The binder covered a surface made of an exposed β-strand edge, the helical face beside it and the loops at either end. This surface belonged to the ribosome maturation factor RimP from Desulfonatronum, whose sequence here may represent a single domain. All structures and binding effects below were predicted by computation, and none was measured.

Target sequence: MPVVHGLGLDLWGLEYLPLGRKALIRIYIDAESGATIDQCAMVSRQLGPALEIDERLPGAFNLEVSSPGLERRFFKPEQLQGYLGRTVQAQLHEPLEGCKSYRGELSAVDGSTVTLVENGASVALDWDQIKKIHLVHAF

Starting minibinder, 72 residues: MKKRDYDVMLKINIEKKFGGINADLEVYENGKLIYEFKDKDPFYSSSRKKALKKVFKKIEKQVDYVKKIINQ

Backbone model:
Amino acid sequence: MPVVHGLGLDLWGLEYLPLGRKALIRIYIDAESGATIDQCAMVSRQLGPALEIDERLPGAFNLEVSSPGLERRFFKPEQLQGYLGRTVQAQLHEPLEGCKSYRGELSAVDGSTVTLVENGASVALDWDQIKKIHLVHAF
Amino acid sequence: MKKRDYDVMLKINIEKKFGGINADLEVYENGKLIYEFKDKDPFYSSSRKKALKKVFKKIEKQVDYVKKIINQ
Repeated sequence: MPVVHGLGLDLWGLEYLPLGRKALIRIYIDAESGATIDQCAMVSRQLGPALEIDERLPGAFNLEVSSPGLERRFFKPEQLQGYLGRTVQAQLHEPLEGCKSYRGELSAVDGSTVTLVENGASVALDWDQIKKIHLVHAF
Repeated sequence: MKKRDYDVMLKINIEKKFGGINADLEVYENGKLIYEFKDKDPFYSSSRKKALKKVFKKIEKQVDYVKKIINQ
């Protein structure tokens, strides 16, 4: 997101969620102690005009700007480097060995290859196979 | 279970009705709603881009107000 970088902010990720007649757009800002109101406002102001050219937006939408939260979603493989040893869940675009979802300990990230350990077995996933991957929060 | 102590979320609801655009703002701090603004004055324009710019500028003014409240 060039807009966020142009403001000196560290963009973590973006989600677009169609919710029937409305869309939800979530912007995640990477901040060690959480997102500040100034950071959220700056991102919101820059995104308004940019969202106008996205013809998929309906006549009503919600824009949320915040930090990622407990079940942090990862948007590029480099982001996973700091979370080795943590439990993650990966959802795939297409099934791999009959499964569309893998949950396990993140054991390695090498370029675009993400390795999980599930029940003692390693599964190597290419980033392009992954639709969504996030931390699993244990209670 | 530990939660972060400093986290703000802006929730901006944009709605187009009968040629006008208006926005609502909610500000959350550490998951708690601390400020709400409901704009009762829709902005009417033939340019959707111009209307959105004006609406977000109004939201920015509300955020500036919230910042003053928090700092008091």

At the start, the binder's first strand ran along the target's strand edge, with Leu10, Ile12 and Ile14 forming backbone hydrogen bonds to target Val65, Leu63 and Phe61, respectively. From the binder's helix, Phe56 rested against target Ser44 and Leu63, while Glu60 and Lys67 formed salt bridges with target Arg45 and Asp38. Each trial was made from, and compared with, the current lead: the best design up to that point.

## Trial 1: D7K, V8I, V27I, K67Y

Together, D7K, V8I, V27I and K67Y were predicted to impair binding. Binder Asp7 had hydrogen-bonded to target Ser67, and tyrosine lacked the charge with which binder Lys67 had engaged target Asp38. Either change may have mattered, but the variant could not be placed reliably. The starting design remained the current lead.

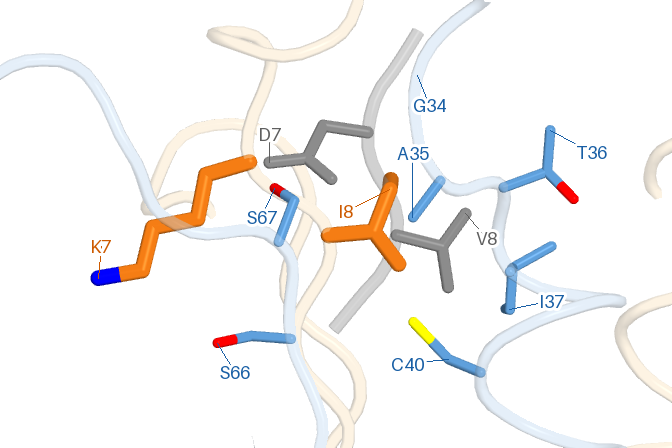
V8I and D7K near target Ala35, Ile37 and Ser67, with old side chains gray, new ones orange and target residues blue. Dashes in these pictures mark polar contacts in a single prediction; some don't hold up in repeat predictions, and the text doesn't count them.

## Trial 2: D7A, I12V

The pair D7A and I12V brought a large predicted loss. No dependable binding position emerged, so only the old contacts offered clues. Alanine removed the hydrogen-bonding side chain of binder Asp7, and valine shortened the one that had reached target Leu63.

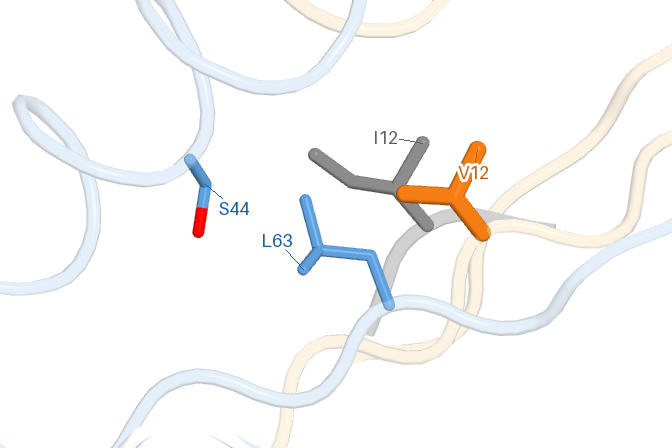
I12V beside target Ser44 and Leu63.

## Trial 3: Y6K, V8L, I14L

Y6K, V8L and I14L were predicted to be very harmful, and the complex became uncertain. Binder Val8 had nestled against target Thr36 and Ile37, and binder Ile14 against target Phe61. Valine and isoleucine branch close to the backbone, which favors strands, so the leucines may have supported this strand less well.

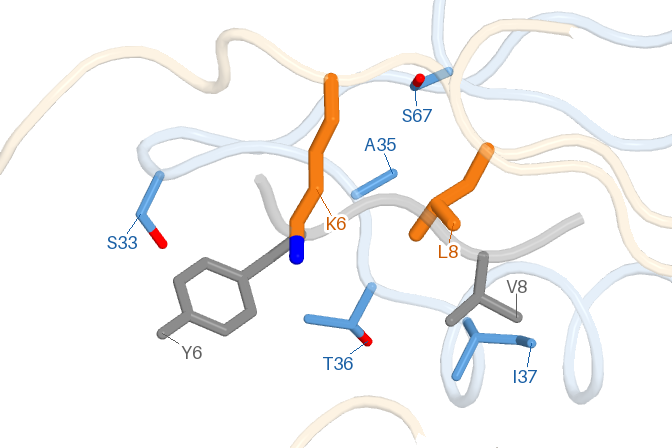
V8L and Y6K near target Ser33, Ala35, Thr36 and Ile37.

## Trial 4: Y6F, K11H, K53G

A predicted loss followed Y6F, K11H and K53G. Binder Lys11 had lain against target Glu64, whereas the other replaced residues had only grazed the target. A mostly neutral histidine may have suited that acidic neighbor less, and glycine tends to destabilize helices, but the model was too uncertain to check either idea.

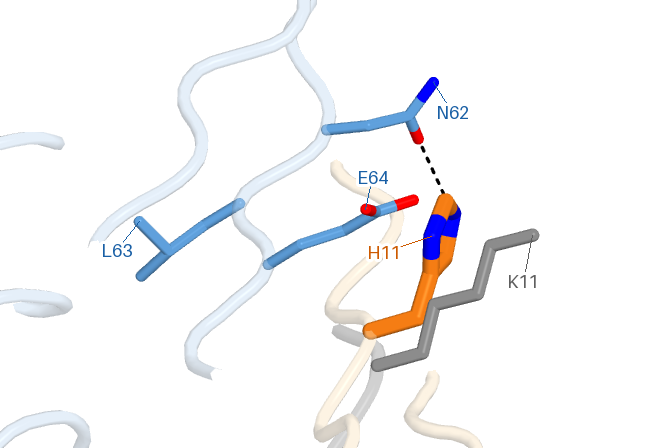
K11H with target Asn62, Leu63 and Glu64.

## Trial 5: D41E, V66A

The replacements D41E and V66A were predicted to improve binding, and both entered the current lead. Neither new residue held a steady target contact, though binder Val66 had brushed target Ile37. Elsewhere, the salt bridge to target Arg45 passed from binder Glu60 to Asp64, and binder Ile70 took over from Val63 against target Ile37. These contacts did not clearly explain the gain.

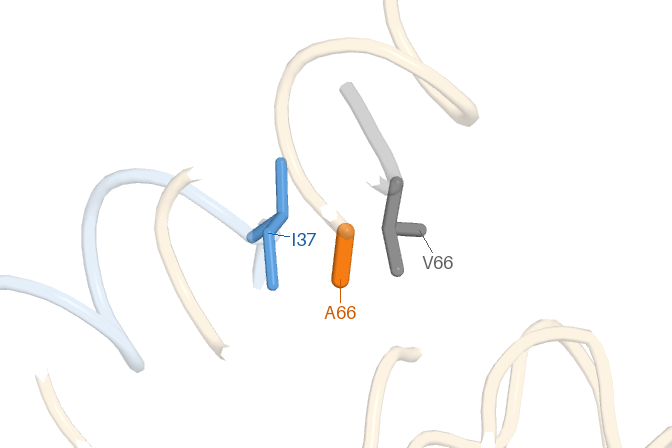
V66A near target Ile37.

## Trial 6: D7S, K53R

Binding was predicted to be greatly impaired by D7S and K53R. In the current lead, binder Asp7 had hydrogen-bonded to target Ala35 and Ser67, and binder Lys53 had touched target Glu52. Serine may have been too short to stand in for aspartate, but without a trustworthy complex the cause stayed open.

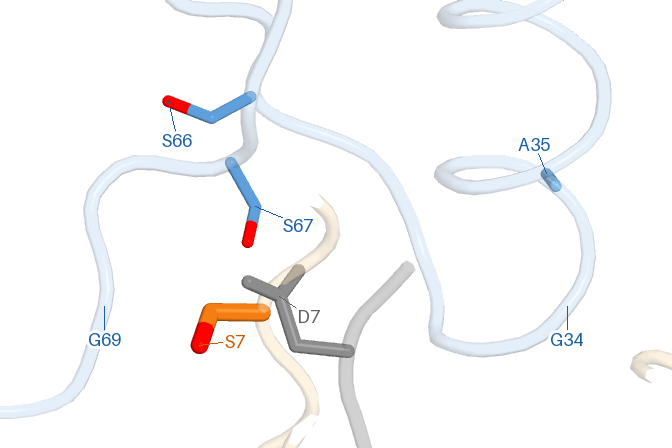
D7S among target Gly34, Ala35 and Ser67.

## Trial 7: M9V, E60K

Combining M9V with E60K gave a large predicted loss and left the binder's placement unresolved. Binder Met9 had leaned on target Ser66, and binder Glu60 on target Arg45. A lysine beside that arginine would bring like charges together, a plausible contributor.

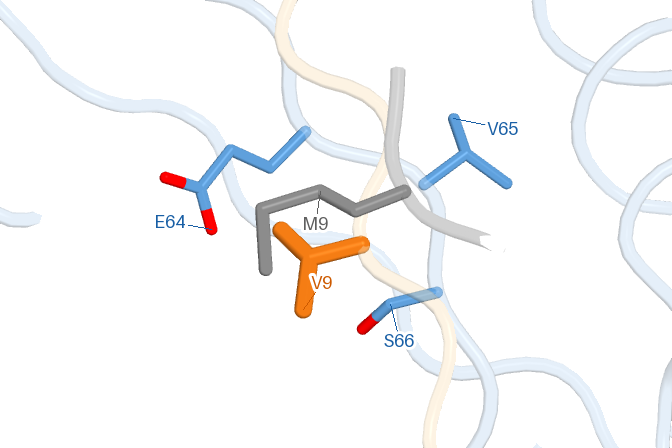
M9V alongside target Glu64, Val65 and Ser66.

## Trial 8: R4E, K49I, F56Y

R4E, K49I and F56Y were predicted to be harmful. The binder shifted, and its new Glu4 formed a salt bridge with target Arg72 and a hydrogen bond with Tyr83. However, binder position 49 lost target Glu52, position 56 lost target Leu63, and Asp7 and Val8 lost their hydrogen bonds to target Ala35. The new contacts apparently did not compensate.

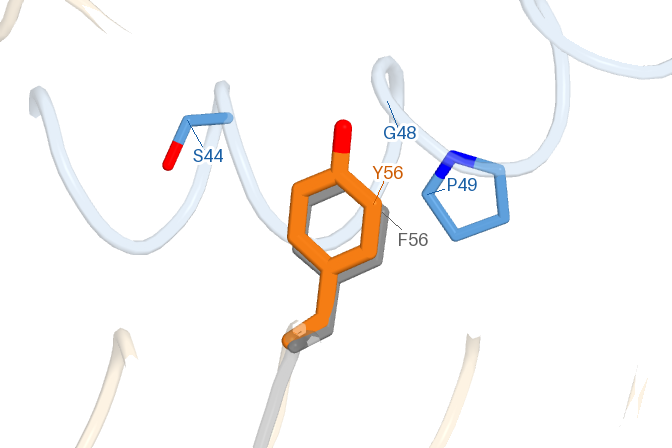
F56Y near target Ser44, Gly48 and Pro49, with the old binder superimposed on the new pose.

## Trial 9: M9Y, I14Q, E15L, R48S

The set M9Y, I14Q, E15L and R48S was predicted to impair binding severely, and no credible arrangement was found. Glutamine put a polar group where binder Ile14 had met the hydrophobic target Phe61. Serine probably lacked the reach with which binder Arg48 had hydrogen-bonded to the backbone of target Asp54 and Leu57.

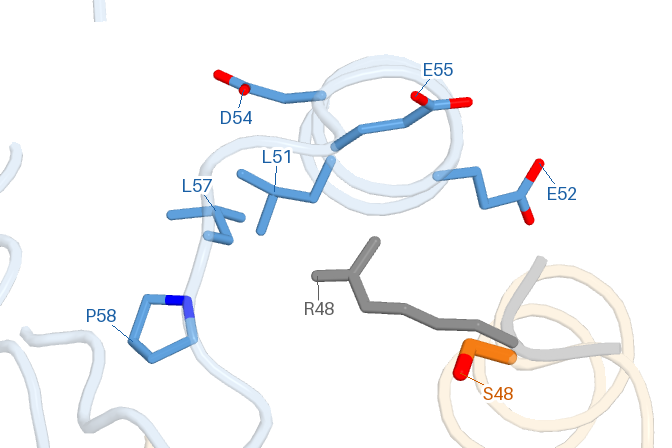
R48S near target Glu52, Asp54 and Leu57, with the variant superimposed on the earlier design's pose.

## Trial 10: N13R, A23F, I70R

N13R, A23F and I70R produced a predicted gain and were carried forward. Their own contacts did not explain it: binder position 13 gave up a hydrogen bond to target Lys22, position 70 left target Ile37, and position 23 still had no steady contact. Meanwhile, binder Val8 switched its backbone pairing from target Ala35 to Ser67, which may have seated the strand better.

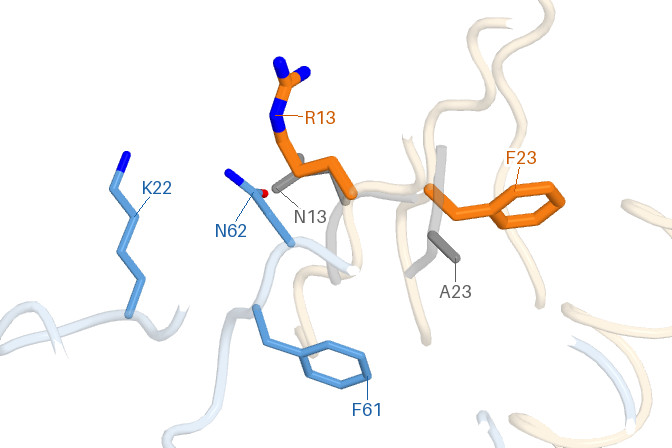
N13R and A23F with target Lys22, Phe61 and Asn62.

## Trial 11: M9A, K16N, D39S, S47N

As a group, M9A, K16N, D39S and S47N were predicted to be helpful, and all joined the current lead. Binder Ala9 still touched target Ser66, while position 16 lost its salt bridge to target Glu52 and its backbone bond to Gly59. Binder positions 39 and 47 made no steady contact. New hydrogen bonds from binder Arg48 to target Gly59, and from the binder's Asp7 backbone to target Ser67, may have outweighed the losses.

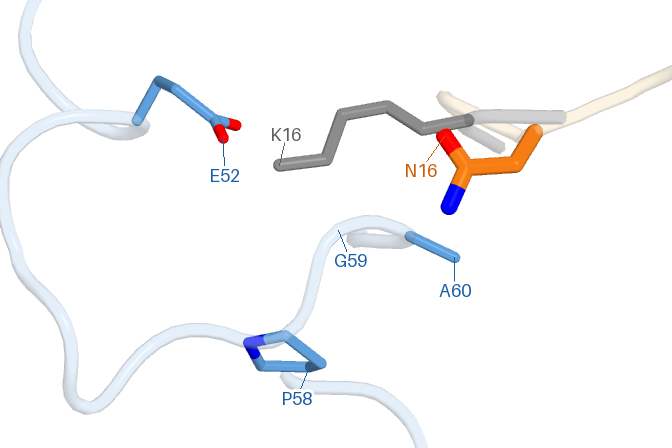
K16N near target Glu52, Gly59 and Ala60.

## Trial 12: D5V, L10W, E29T, V63T

With D5V, L10W, E29T and V63T came a large predicted loss. Binder Trp10 touched a broad patch of the target, but its backbone paired with target Ser67 instead of Val65. In the displaced binder, position 5 lost its backbone bond to target Leu70, and position 29 lost target Ile37. The bulky ring may have pushed the strand out of register, meaning out of step with its partners.

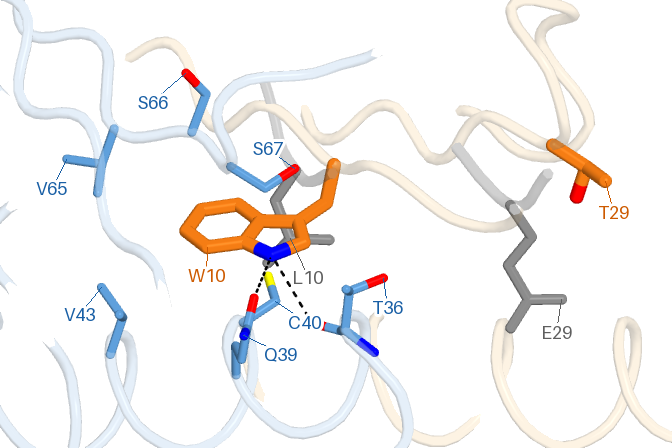
L10W and E29T with target Cys40, Val65 and Ser67, the old binder superimposed on the new pose.

## Trial 13: L10Y, K49L, V63L

The replacements L10Y, K49L and V63L were predicted to be very harmful. Binder Leu10 had fitted against target Cys40 and Ala41, and binder Val63 against target Ile37 and Ala41. Enlarging both may have crowded this shared patch, although the new contacts could not be established.

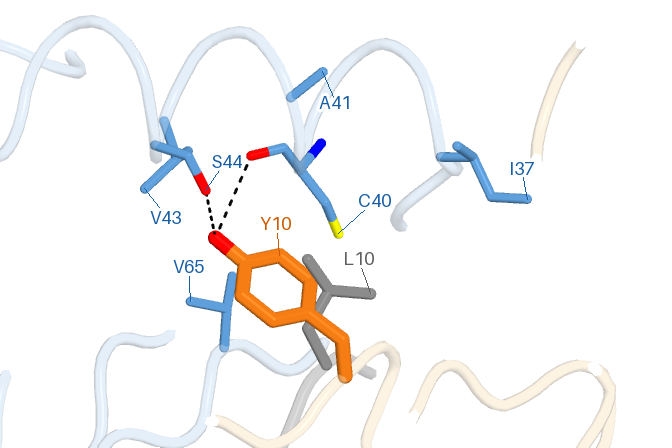
L10Y among target Cys40, Ala41, Ser44 and Val65.

## Trial 14: I12F, K53V

I12F and K53V were predicted to impair binding greatly. Yet binder Phe12 kept its backbone bond to target Leu63 and also reached Ser44, and binder Val53 still met target Pro49. Binder Arg48 did lose its hydrogen bond to target Gly59, but the contacts hardly accounted for so large an effect.

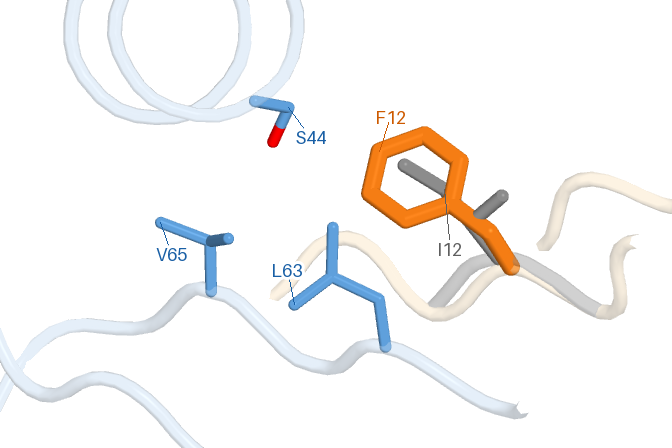
I12F beside target Ser44, Leu63 and Val65.

## Trial 15: A9L, R13N

Pairing A9L with the reversion R13N led to a large predicted loss. Binder Asn13 recovered its hydrogen bond to target Lys22. However, binder Leu9 now paired with target Val65, previously the partner of Leu10, and binder Val8 left target Ala35, Thr36 and Ile37. The strand appeared to have slipped, perhaps to bury the new leucine.

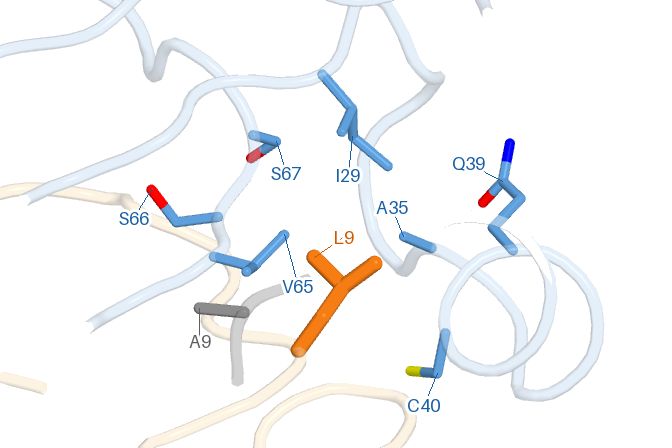
A9L among target Ile29, Cys40, Val65 and Ser66.

## Trial 16: D5V, E60T

D5V together with E60T was predicted to be strongly harmful. Binder Val5 retained the backbone bond to target Leu70. Binder Thr60 hydrogen-bonded to target Ser44 but, being neutral, could not keep the salt bridge with Arg45. The binder also moved, its Ala9 pairing with target Val65 and its Val8 leaving the patch around target Ile37, which may have added to the cost.

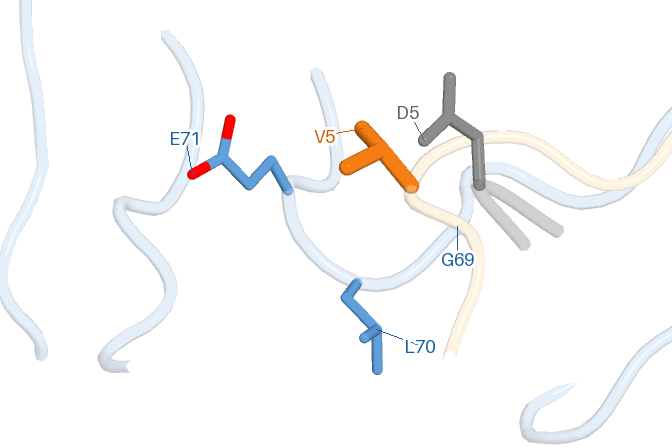
D5V next to target Gly69, Leu70 and Glu71.

## Trial 17: D5G, R48A, K53S, F56L

The prediction for D5G, R48A, K53S and F56L was a large loss, with no reliable placement. Binder Arg48 had formed a salt bridge with target Glu52, binder Lys53 had touched target Pro49, and binder Phe56 had covered target Ser44, Arg45, Gly48, Pro49 and Leu63. Shrinking them together probably removed much of the helix's contact surface.

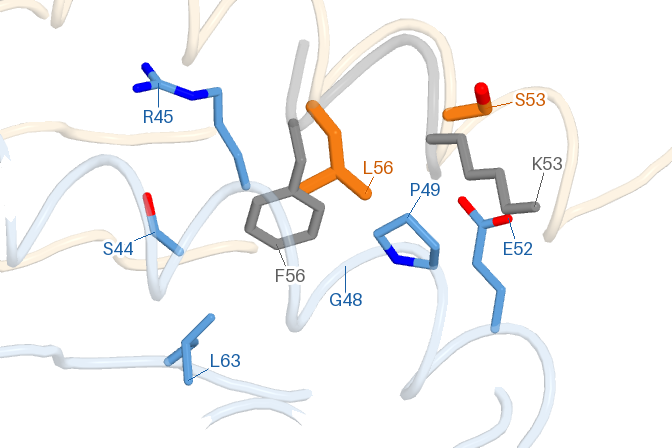
F56L and K53S facing target Ser44, Gly48, Pro49 and Leu63.

## Trial 18: N16F, Y28R

N16F and Y28R were predicted to impair binding severely. Binder Phe16 gained a backbone bond to target Gly59 and contact with Phe61, while binder position 28 lost a faint contact with target Ile37. Again the strand slid, with binder Ala9 pairing with target Val65 and binder Val8 leaving target Ala35 and Thr36. The local additions seemingly came at the expense of the overall fit.

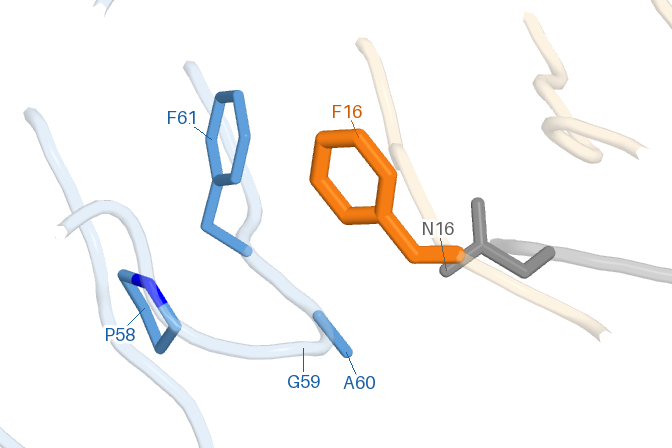
N16F near target Gly59, Ala60 and Phe61.

## The resulting design

The best design overall came from trial 11 and showed a large predicted gain over the start. It carried M9A, N13R, K16N, A23F, D39S, D41E, S47N, V66A and I70R. These arrived in groups, so none could be credited alone. Only Ala9 among them steadily touched the target, suggesting that the benefit was largely indirect.

Final sequence: MKKRDYDVALKIRIENKFGGINFDLEVYENGKLIYEFKSKEPFYSSNRKKALKKVFKKIEKQVDYAKKIRNQ

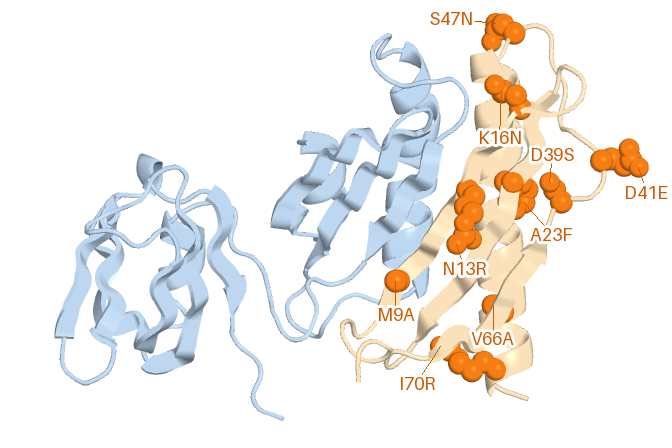
The final complex, with the target pale blue, the binder pale orange and side chains that differ from the start as orange spheres.

## What this target wanted from a binder

The predictions favored a strand held in register, with binder Val8, Leu10, Ile12 and Ile14 pairing with target Ser67, Val65, Leu63 and Phe61, and the binder's Asp5 backbone reaching target Leu70. Medium-sized aliphatic side chains suited those strand positions, alongside aspartate at binder position 7, a small alanine at 9 and lysine at 11, next to target Glu64.

On the binder's helix, they favored aromatic Phe56 over target Gly48 and Pro49, and compact Val63 against target Ile37 and Ala41. Complementary charges surrounded this hydrophobic center, with binder Arg48, Glu60 and Lys67 meeting target Glu52, Arg45 and Asp38, respectively.

Although no replacement was tested alone, the predictions argued against aromatic rings at binder positions 9, 10, 12 and 16, against replacing Asp7, and against removing or reversing those helix charges. Above all, they favored preserving the strand's alignment over adding contacts that displaced it.